# Mutating a nanobody against an iridovirus sulfhydryl oxidase

The starting design was a 123-residue nanobody with no reliably predicted position on its target, the putative FAD-linked sulfhydryl oxidase 347L from Iridoviridae. Every structure and effect on binding described here was computed, not measured.

Target sequence: MTDIDPHIWGPSFWSTYHLYASSYPIHPTPIIMDAARSFVKTIPFTLPCSSCTDHAFAYIKNIQKQDPDLISIVSSKMLFEKFFIDFHNSVNYRLGKPLLPESVARKKWRF

Starting nanobody: QVQLQESGGGLVQAGGSLRLSCTASGRTSDSYVTGWFRQAPGKDREFVAAIVSFLNKTDNAGSVKGRFTISRDNAKNTVYLQMNSLKPEDTAVYYCAAINSSKVRDVSAYDYWGQGTQVTVSS

Structure prediction before any mutation:
């Protein structure tokens, strides 16, 4: 089974992630935080590209080394948005693509 | 929209150390890459080191590898260049610069520049 070209699925996956963060509560409940933790931990296993999976897994594992419960990312809407912006830019950096400034990224998916 | 100010330059004897600072103001959250460049008399501006804020990643030019260390203090919006084991050929005006691109070594890609600080290494 060959990897699926990220140009096919990437824009849809990024829209999903950023919109999830945009709809996230400013003050999430513990149940909402648990759901967000589970979502973030499963991201690498949903990617139809082995190098993408490896990158995402390493990125998230590195955060978990100092923050096993992902408190630094799931505790507020602002932190959750920042996680996905930084994750997105880590992928852009690896691929040699332009980096998206935080203020531009927050406006792009604000509803 | 980002303003950069270098400090910490001066005269030092060969083998000595200096720490340069680059303090950012303005829309600092929108700037991810800070680089240091230097320009010796009669030469082009050359890459020294860069740091990427959302990764634990630094890049150093071969000529300074093992001697210079770039680091960041997020609370102060300040990037440091620790220069150890200084040589006379390190004499230059040092500039900090900012960019949002993976082209961290490309001087022409940088959007924002400081005014520069003189480093002079005497033998």
């Amino acid at each position: 089974m060959t990897d699926i070209d990220p140009h096919i699925w990437g824009p849809s996956f990024w829209s999903t992630y950023h919109l999830y963060a945009s709809s996230y509560p400013i003050h999430p409940t513990p149940i909402i935080m648990d759901a967000a933790r589970s979502f973030v931990k499963t991201i690498p296993f949903t990617l139809p590209c082995s190098s993408c999976t490896d990158h995402a897994f390493a990125y998230i594992k590195n955060i978990q080394k100092q923050d096993p419960d992902l408190i630094s990312i799931v505790s507020s809407k602002m932190l959750f948005e920042k996680f996905f912006i930084d994750f997105h830019n880590s992928v852009n950096y690896r691929l040699g693509k332009p980096l998206l400034p935080e203020s531009v990224a927050r406006k792009k998916w604000r509803f | 929209q980002v303003q950069l100010q270098e400090s910490g330059g001066g005269l030092v004897q060969a083998g000595g150390s200096l720490r340069l600072s680059c303090t950012a103001s303005g829309r600092t959250s929108d700037s991810y890459v800070t680089g240091w460049f230097r320009q010796a008399p009669g030469k082009d501006r050359e890459f020294v080191a860069a740091i990427v804020s959302f990764l634990n990643k630094t890049d150093n030019a071969g000529s300074v590898k093992g001697r210079f260390t770039i680091s960041r203090d997020n609370a102060k919006n300040t990037v440091y260049l620790q220069m150890n084991s200084l040589k006379p050929e390190d004499t230059a005006v040092y500039y900090c610069a900012a960019i949002n691109s993976s082209k961290v070594r490309d001087v022409s890609a940088y959007d924002y520049w400081g005014q520069g600080t003189q480093v002079t290494v005497s033998s």

Numbering runs sequentially along each chain and follows no antibody scheme. Each trial mutated the parent, meaning the best design up to that point.

## Trial 1: S29K/Y32N/F54L/V104D

These mutations spanned the nanobody's binding loops: S29 and Y32 in CDR1, F54 in CDR2 and V104 in CDR3. None had assignable contacts. Predicted affinity was lower, and the parent was kept. The variant also lacked a dependable pose, so contacts could not explain the loss.

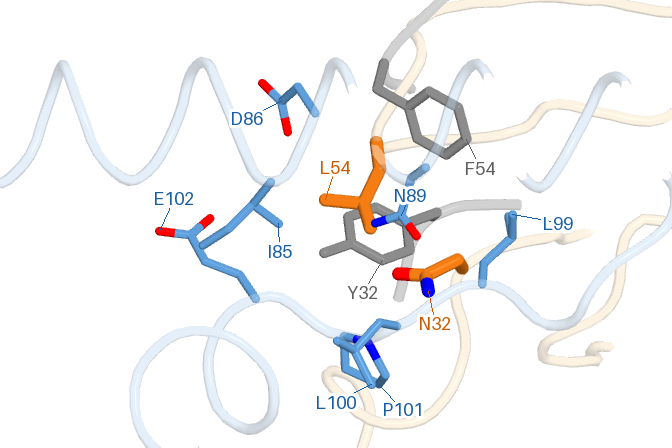
Y32N and F54L near target D86, N89 and L99, with old side chains gray, new ones orange and target residues blue. Here and below, any dashes link polar atoms that lie close in one sampled model; the text goes by what most predictions agree on, which may be fewer bonds.

## Trial 2: N100I

In CDR3, polar N100, with no established partner, became a hydrophobic isoleucine. Computed binding went down, and the mutation was dropped. Placement remained uncertain, leaving the cause unknown.

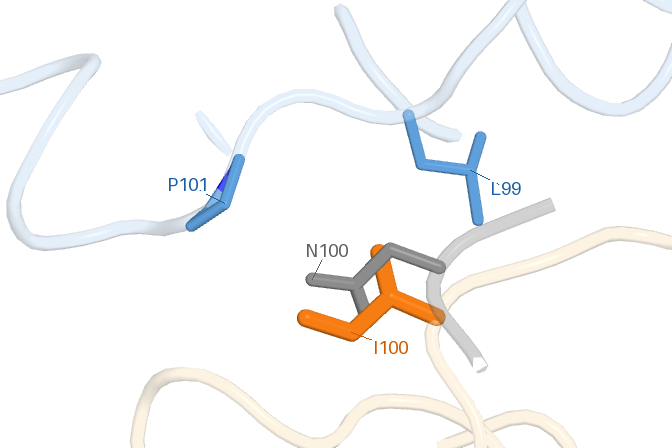
N100I beside target L99 and P101.

## Trial 3: S102I

S102, another CDR3 residue without defined contacts, exchanged its small hydroxyl side chain for a branched hydrocarbon. This was predicted to impair binding, so the parent stayed. No trustworthy pose emerged to suggest why.

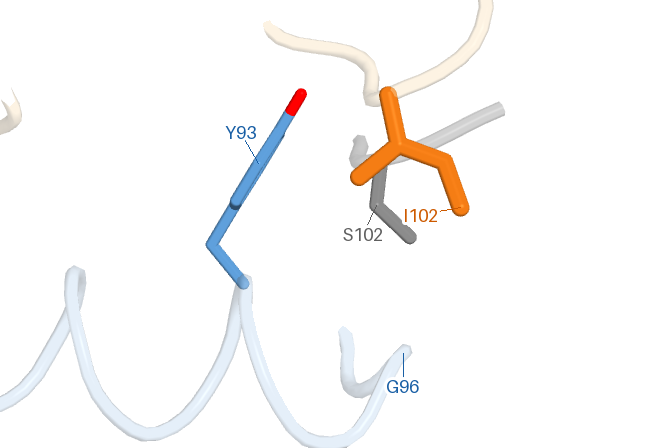
S102I beside target Y93 and G96.

## Trial 4: L55Y

L55 in CDR2, which had no known partner, became tyrosine. Predicted affinity was about the same, and leucine was retained. The new ring lay against target Y59, S90 and Y93, a reminder that plausible contacts need not bring a predicted gain.

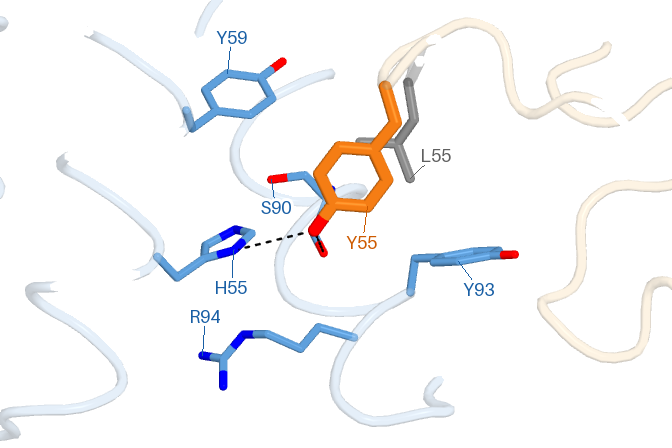
L55Y among target Y59, S90 and Y93.

## Trial 5: Y32H

Y32 in CDR1, also without defined contacts, became histidine. The mutation was expected to enhance affinity, and the variant became the parent.

The nanobody now had a defined pose. Its H32 hydrogen-bonded to target N89 and the backbone of target L100, and rested against target L99. Histidine's compact ring can both donate and accept hydrogen bonds, which probably suited it to bridging this helix and the neighboring loop.

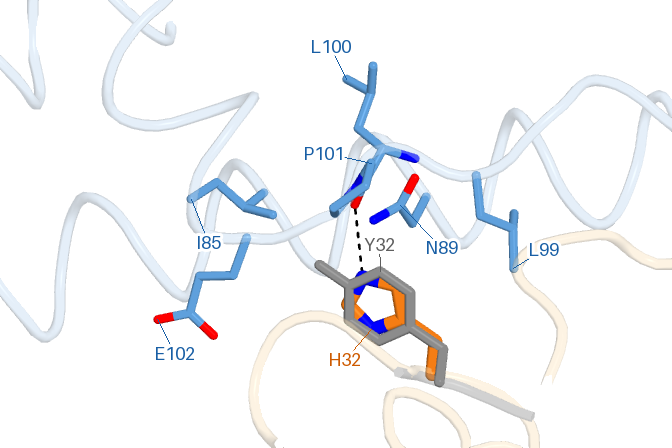
Y32H with target N89, L99 and L100.

## Trial 6: F54M/V107P

F54 in CDR2, lying against target D86, N89, S90, Y93 and L99, became methionine. V107 in CDR3, which made no lasting contact, became proline. Computed binding went up, and both mutations were carried forward.

M54 kept the same partners, P107 made no stable contact, and binder L55 gained packing against target S90. A flexible methionine may have fitted the helix better, or proline may have stiffened CDR3. The trial could not separate these possibilities.

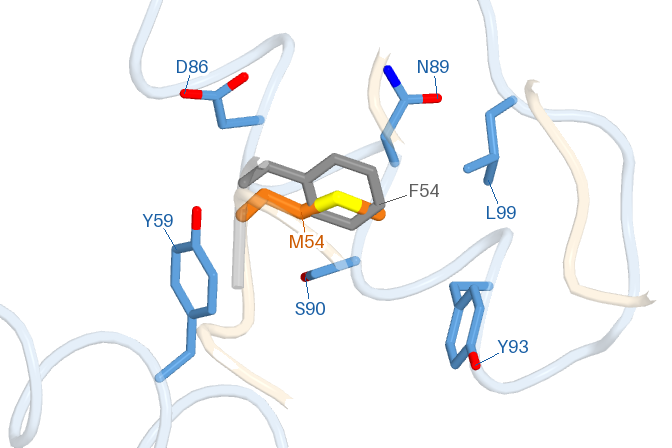
F54M with target D86, N89, S90, Y93 and L99.

## Trial 7: R27D/N100G

R27 in CDR1, which only grazed target S103, became aspartate. N100 in CDR3, which packed against target L99 and shared a backbone-to-backbone hydrogen bond with it, became glycine. Predicted affinity was far lower, and the pair was discarded.

The pose became uncertain. Glycine can still form backbone hydrogen bonds, but it offers no side chain for packing and may have loosened the loop. The charge reversal could also have contributed.

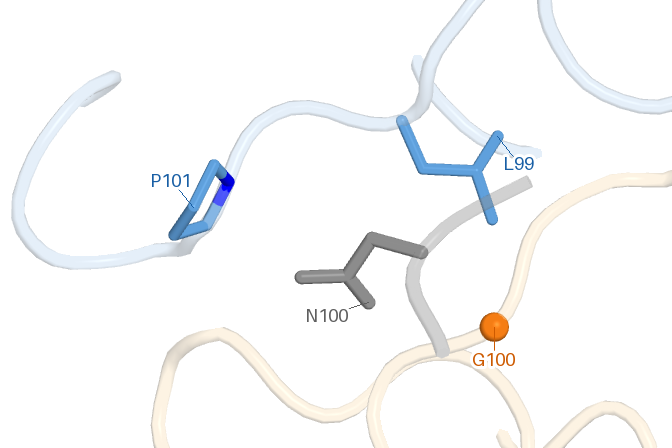
N100G near target L99 and P101, with the variant laid onto the parent's pose.

## Trial 8: S31V/L55M/I99S/D106K

L55 in CDR2, which touched target Y59, S90 and Y93, became methionine. The other mutated residues, S31 in CDR1 and I99 and D106 in CDR3, had no persistent contacts. Together the mutations were predicted to improve binding, giving a new parent.

M55 kept leucine's partners, and the other three still made no lasting contact. Elsewhere, binder S102 gained packing against target G96 and hydrogen bonds to the backbone of target G96 and K97, while binder M54 lost target Y93 and L99. The benefit may have come indirectly from a resettled CDR3, but no single mutation could be credited.

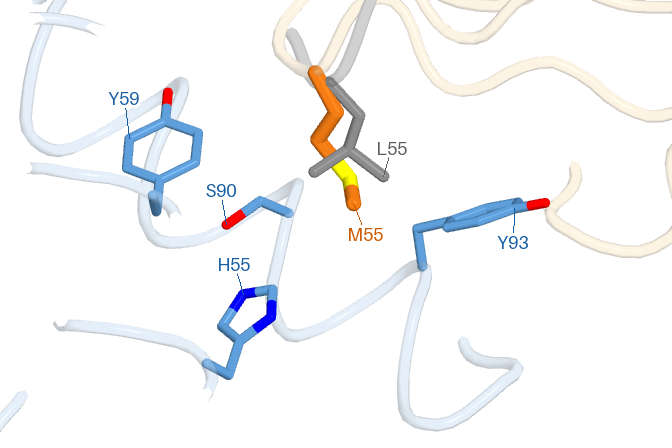
L55M against target Y59, S90 and Y93.

## Trial 9: D30I/H32Y/S102A/V104N

In CDR1, D30 touched target P101 and hydrogen-bonded to target E102 and S103, while H32 linked target N89, L99 and L100. In CDR3, S102 engaged target Y93, G96 and K97, and V104 brushed target Y93. With all four mutated, computed binding went down sharply, and the parent was kept.

No reliable pose remained. Isoleucine and alanine side chains cannot hydrogen-bond, so lost polar contacts were a likely cause, though the individual effects were unresolved.

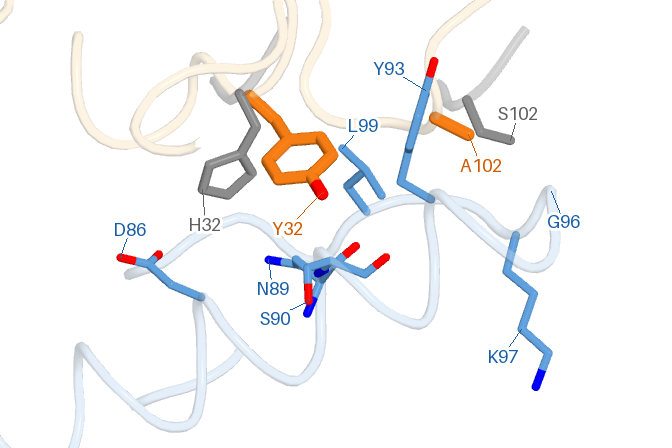
H32Y and S102A near target N89, G96, K97 and L99, superimposed on the parent's pose.

## Trial 10: S102I

This CDR3 mutation recurred in a parent where S102 packed against target Y93 and G96 and hydrogen-bonded to the backbone of target G96 and K97. It was expected to reduce affinity greatly and was rejected.

The nanobody could no longer be placed with confidence. Isoleucine lacks the hydroxyl and was probably too bulky to approach the target backbone so closely.

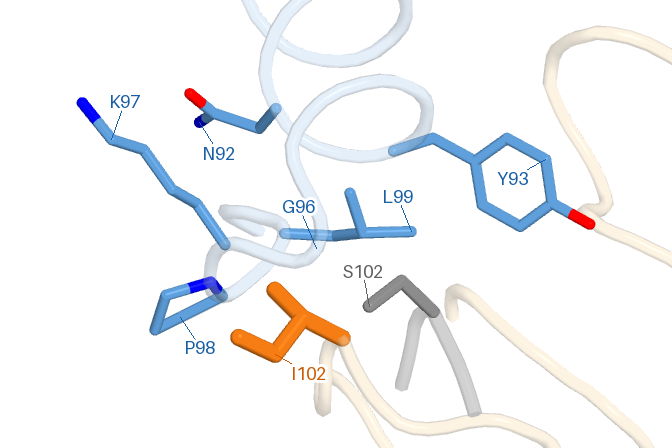
S102I with target Y93, G96 and K97.

## Trial 11: M54N

M54 in CDR2, resting on target D86, N89 and S90, became the shorter, polar asparagine. Predicted affinity was much lower, so methionine stayed.

N54 reached only target D86, and binder M55 lost its contact with target Y59. Although the partners of position 54 were polar, they apparently served as a packing surface that a larger nonpolar side chain covered better.

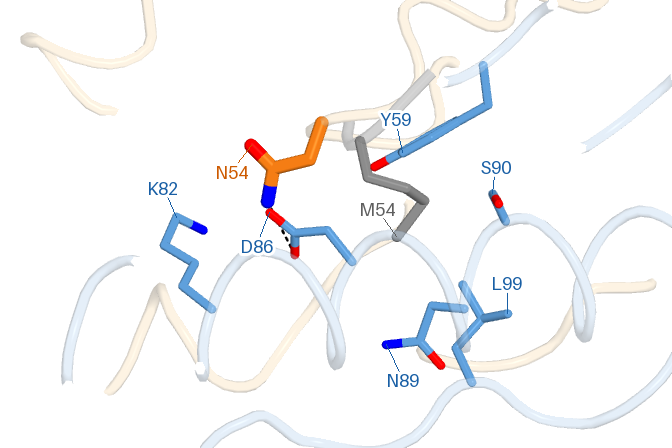
M54N with target Y59, D86, N89 and S90.

## Trial 12: V33I

V33 in CDR1, in marginal contact with target L99, was lengthened by one carbon to isoleucine. Predicted affinity was higher, and this variant became the parent.

I33 now packed against target L99, and binder M54 regained its own contact with that leucine. The added carbon probably filled a gap in a small hydrophobic cluster.

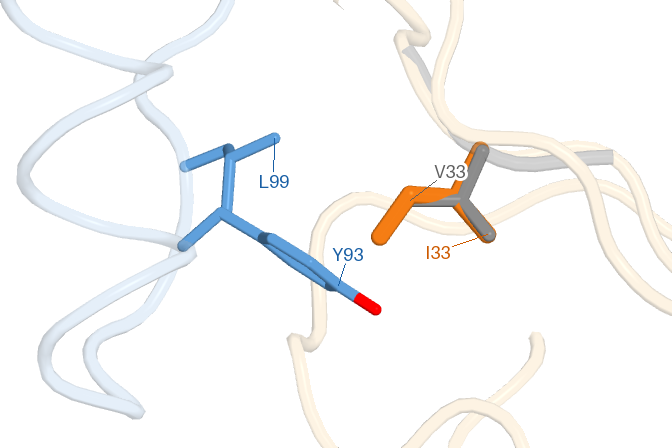
V33I beside target Y93 and L99.

## Trial 13: S29T

S29 in CDR1, which lay against target E102, became threonine. Computed binding was essentially unchanged, and serine was kept. T29 touched the same residue, suggesting that the extra methyl group found little to do.

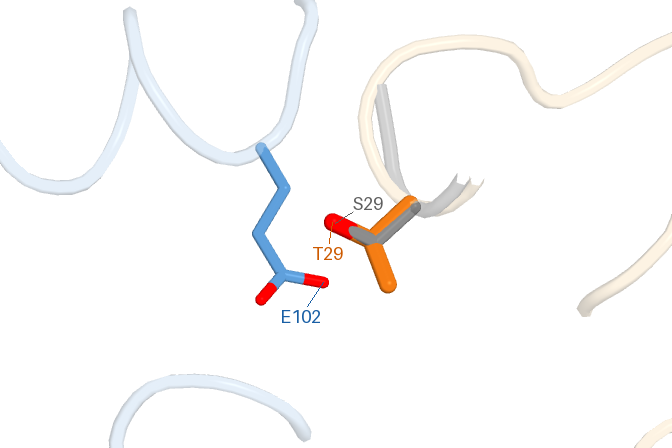
S29T beside target E102.

## Trial 14: D30S

D30 in CDR1 packed against target P101 and S103, and hydrogen-bonded to the backbone of target E102 and S103 and to the S103 side chain. Replacing it with serine was predicted to impair binding severely, so the parent stood.

The variant had no dependable pose. A carboxylate can accept several hydrogen bonds from backbone amides exposed at the start of a helix, a role that the shorter, neutral serine probably could not fill.

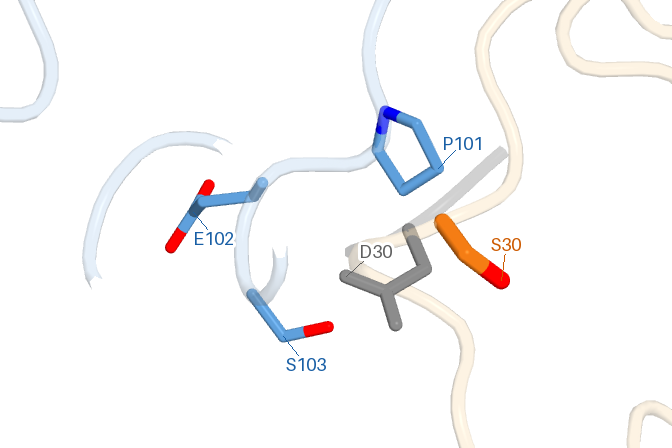
D30S near target P101, E102 and S103, overlaid on the parent's pose.

## Trial 15: H32Y

H32 in CDR1, which touched target L99 and hydrogen-bonded to target N89 and the L100 backbone, reverted to tyrosine. Computed binding went down steeply, and histidine was retained.

Y32 still hydrogen-bonded to target N89 and packed against it and L99, but the bond to target L100 was gone. The longer side chain apparently could not satisfy helix and loop together.

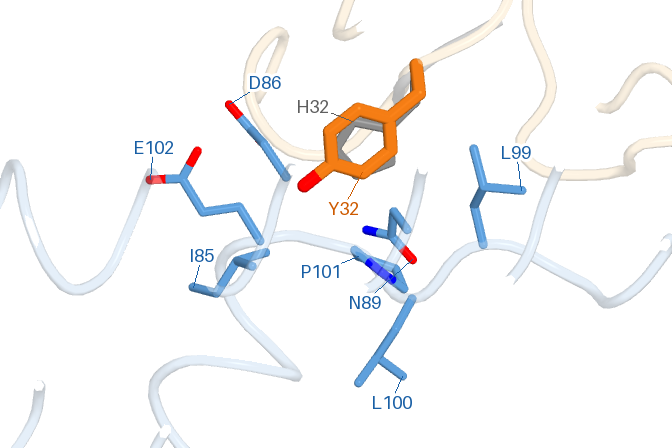
H32Y with target N89, L99 and L100.

## Trial 16: D30S/T34M/M54F/M55L

In CDR1, D30 held target P101, E102 and S103, whereas T34 had no regular partner. In CDR2, M54 touched target D86, S90 and L99, and M55 touched target S90 and Y93. Mutating all four was expected to reduce affinity substantially, and none was carried forward.

S30 only skimmed target P101, and M34 gained no stable contact. F54 packed against target D86, N89, S90 and L99, and L55 against target Y59 and Y93. Since CDR2 stayed engaged and D30S alone had been very costly, that mutation may have sufficed to cause the loss.

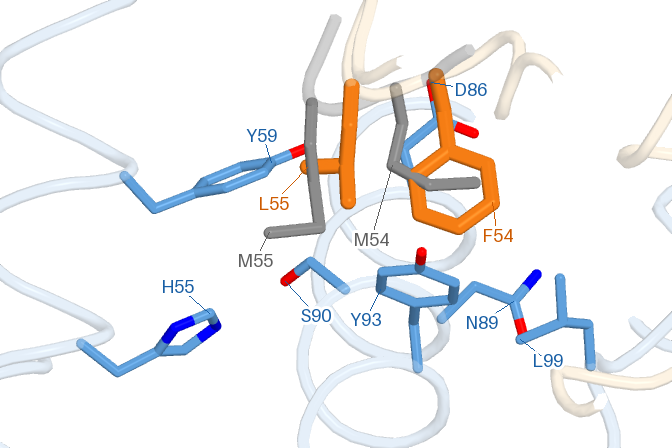
M54F and M55L with target Y59, D86, S90, Y93 and L99.

## Trial 17: M55A

M55 in CDR2, lying on target S90 and Y93, was trimmed to alanine. Predicted affinity was far lower, and the parent remained.

The pose was no longer well defined. Leucine, tyrosine and methionine had all reached this helix face, whereas a lone methyl group was probably too short.

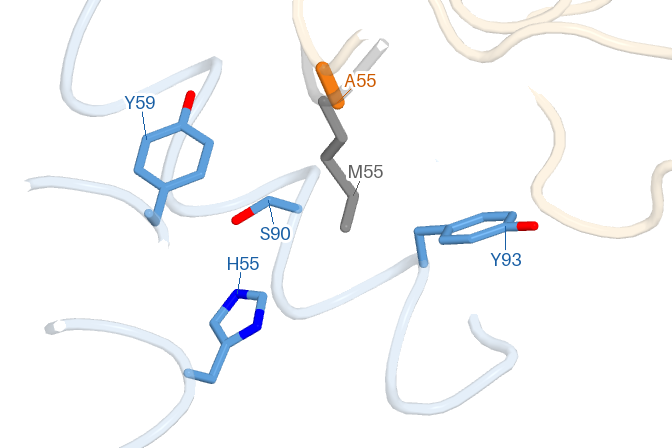
M55A near target Y59, S90 and Y93, laid onto the parent's pose.

## Trial 18: D30P/I33N/N100Q/S102G

In CDR1, D30 engaged target P101 through S103, and I33 touched target L99. In CDR3, N100 also held target L99, and S102 met target Y93, G96 and K97. The combined mutations were predicted to impair binding greatly and were discarded.

The variant could not be reliably placed. Losing the carboxylate, the hydroxyl and hydrophobic packing together offered several plausible causes, and the effect of N100Q could not be isolated.

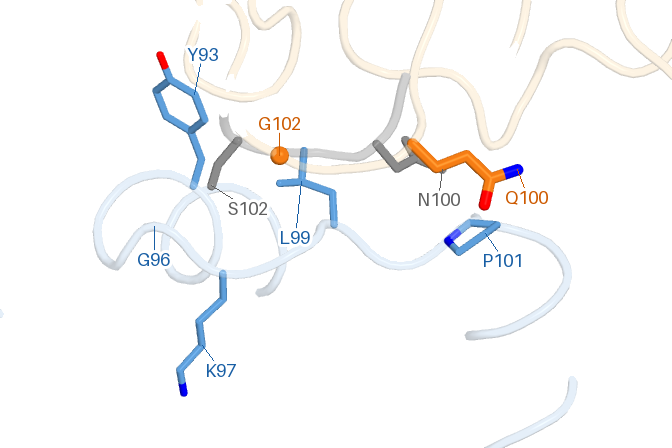
S102G and N100Q near target Y93, G96, K97 and L99, superimposed on the parent's pose.

## The final design

The best design came from trial 12 and carried S31V/Y32H/V33I/F54M/L55M/I99S/D106K/V107P. Its predicted affinity was far higher than that of the start, and its interface was modelled with confidence.

Final nanobody: QVQLQESGGGLVQAGGSLRLSCTASGRTSDVHITGWFRQAPGKDREFVAAIVSMMNKTDNAGSVKGRFTISRDNAKNTVYLQMNSLKPEDTAVYYCAASNSSKVRKPSAYDYWGQGTQVTVSS

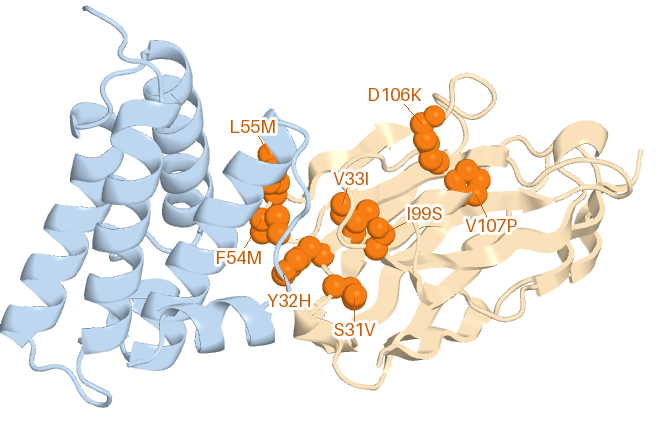
The whole final complex, with the target pale blue, the binder pale orange and side chains that differ from the start as orange spheres.

## What the predictions favored

The predictions favored hydrogen bonds to the target backbone between G96 and S103. On the binder, this meant aspartate at 30 for target E102 and S103, histidine at 32 to bridge target N89 and L100, and a small serine at 102 for target G96 and K97. Binder N100 paired with the backbone of target L99, although the need for its particular side chain was less clear.

Nonpolar packing complemented these bonds. Isoleucine at binder position 33 suited target L99, and long side chains at 54 and 55 covered the target helix at D86, S90 and Y93, with binder V52 and K57 also resting on Y93. Methionine served at both 54 and 55, but its advantage over the original residues was never isolated.

The changes to avoid in the binder were shortening D30 to serine, enlarging H32 to tyrosine, putting a bulky hydrophobic residue at 102, and using a short polar side chain at 54 or a very small one at 55.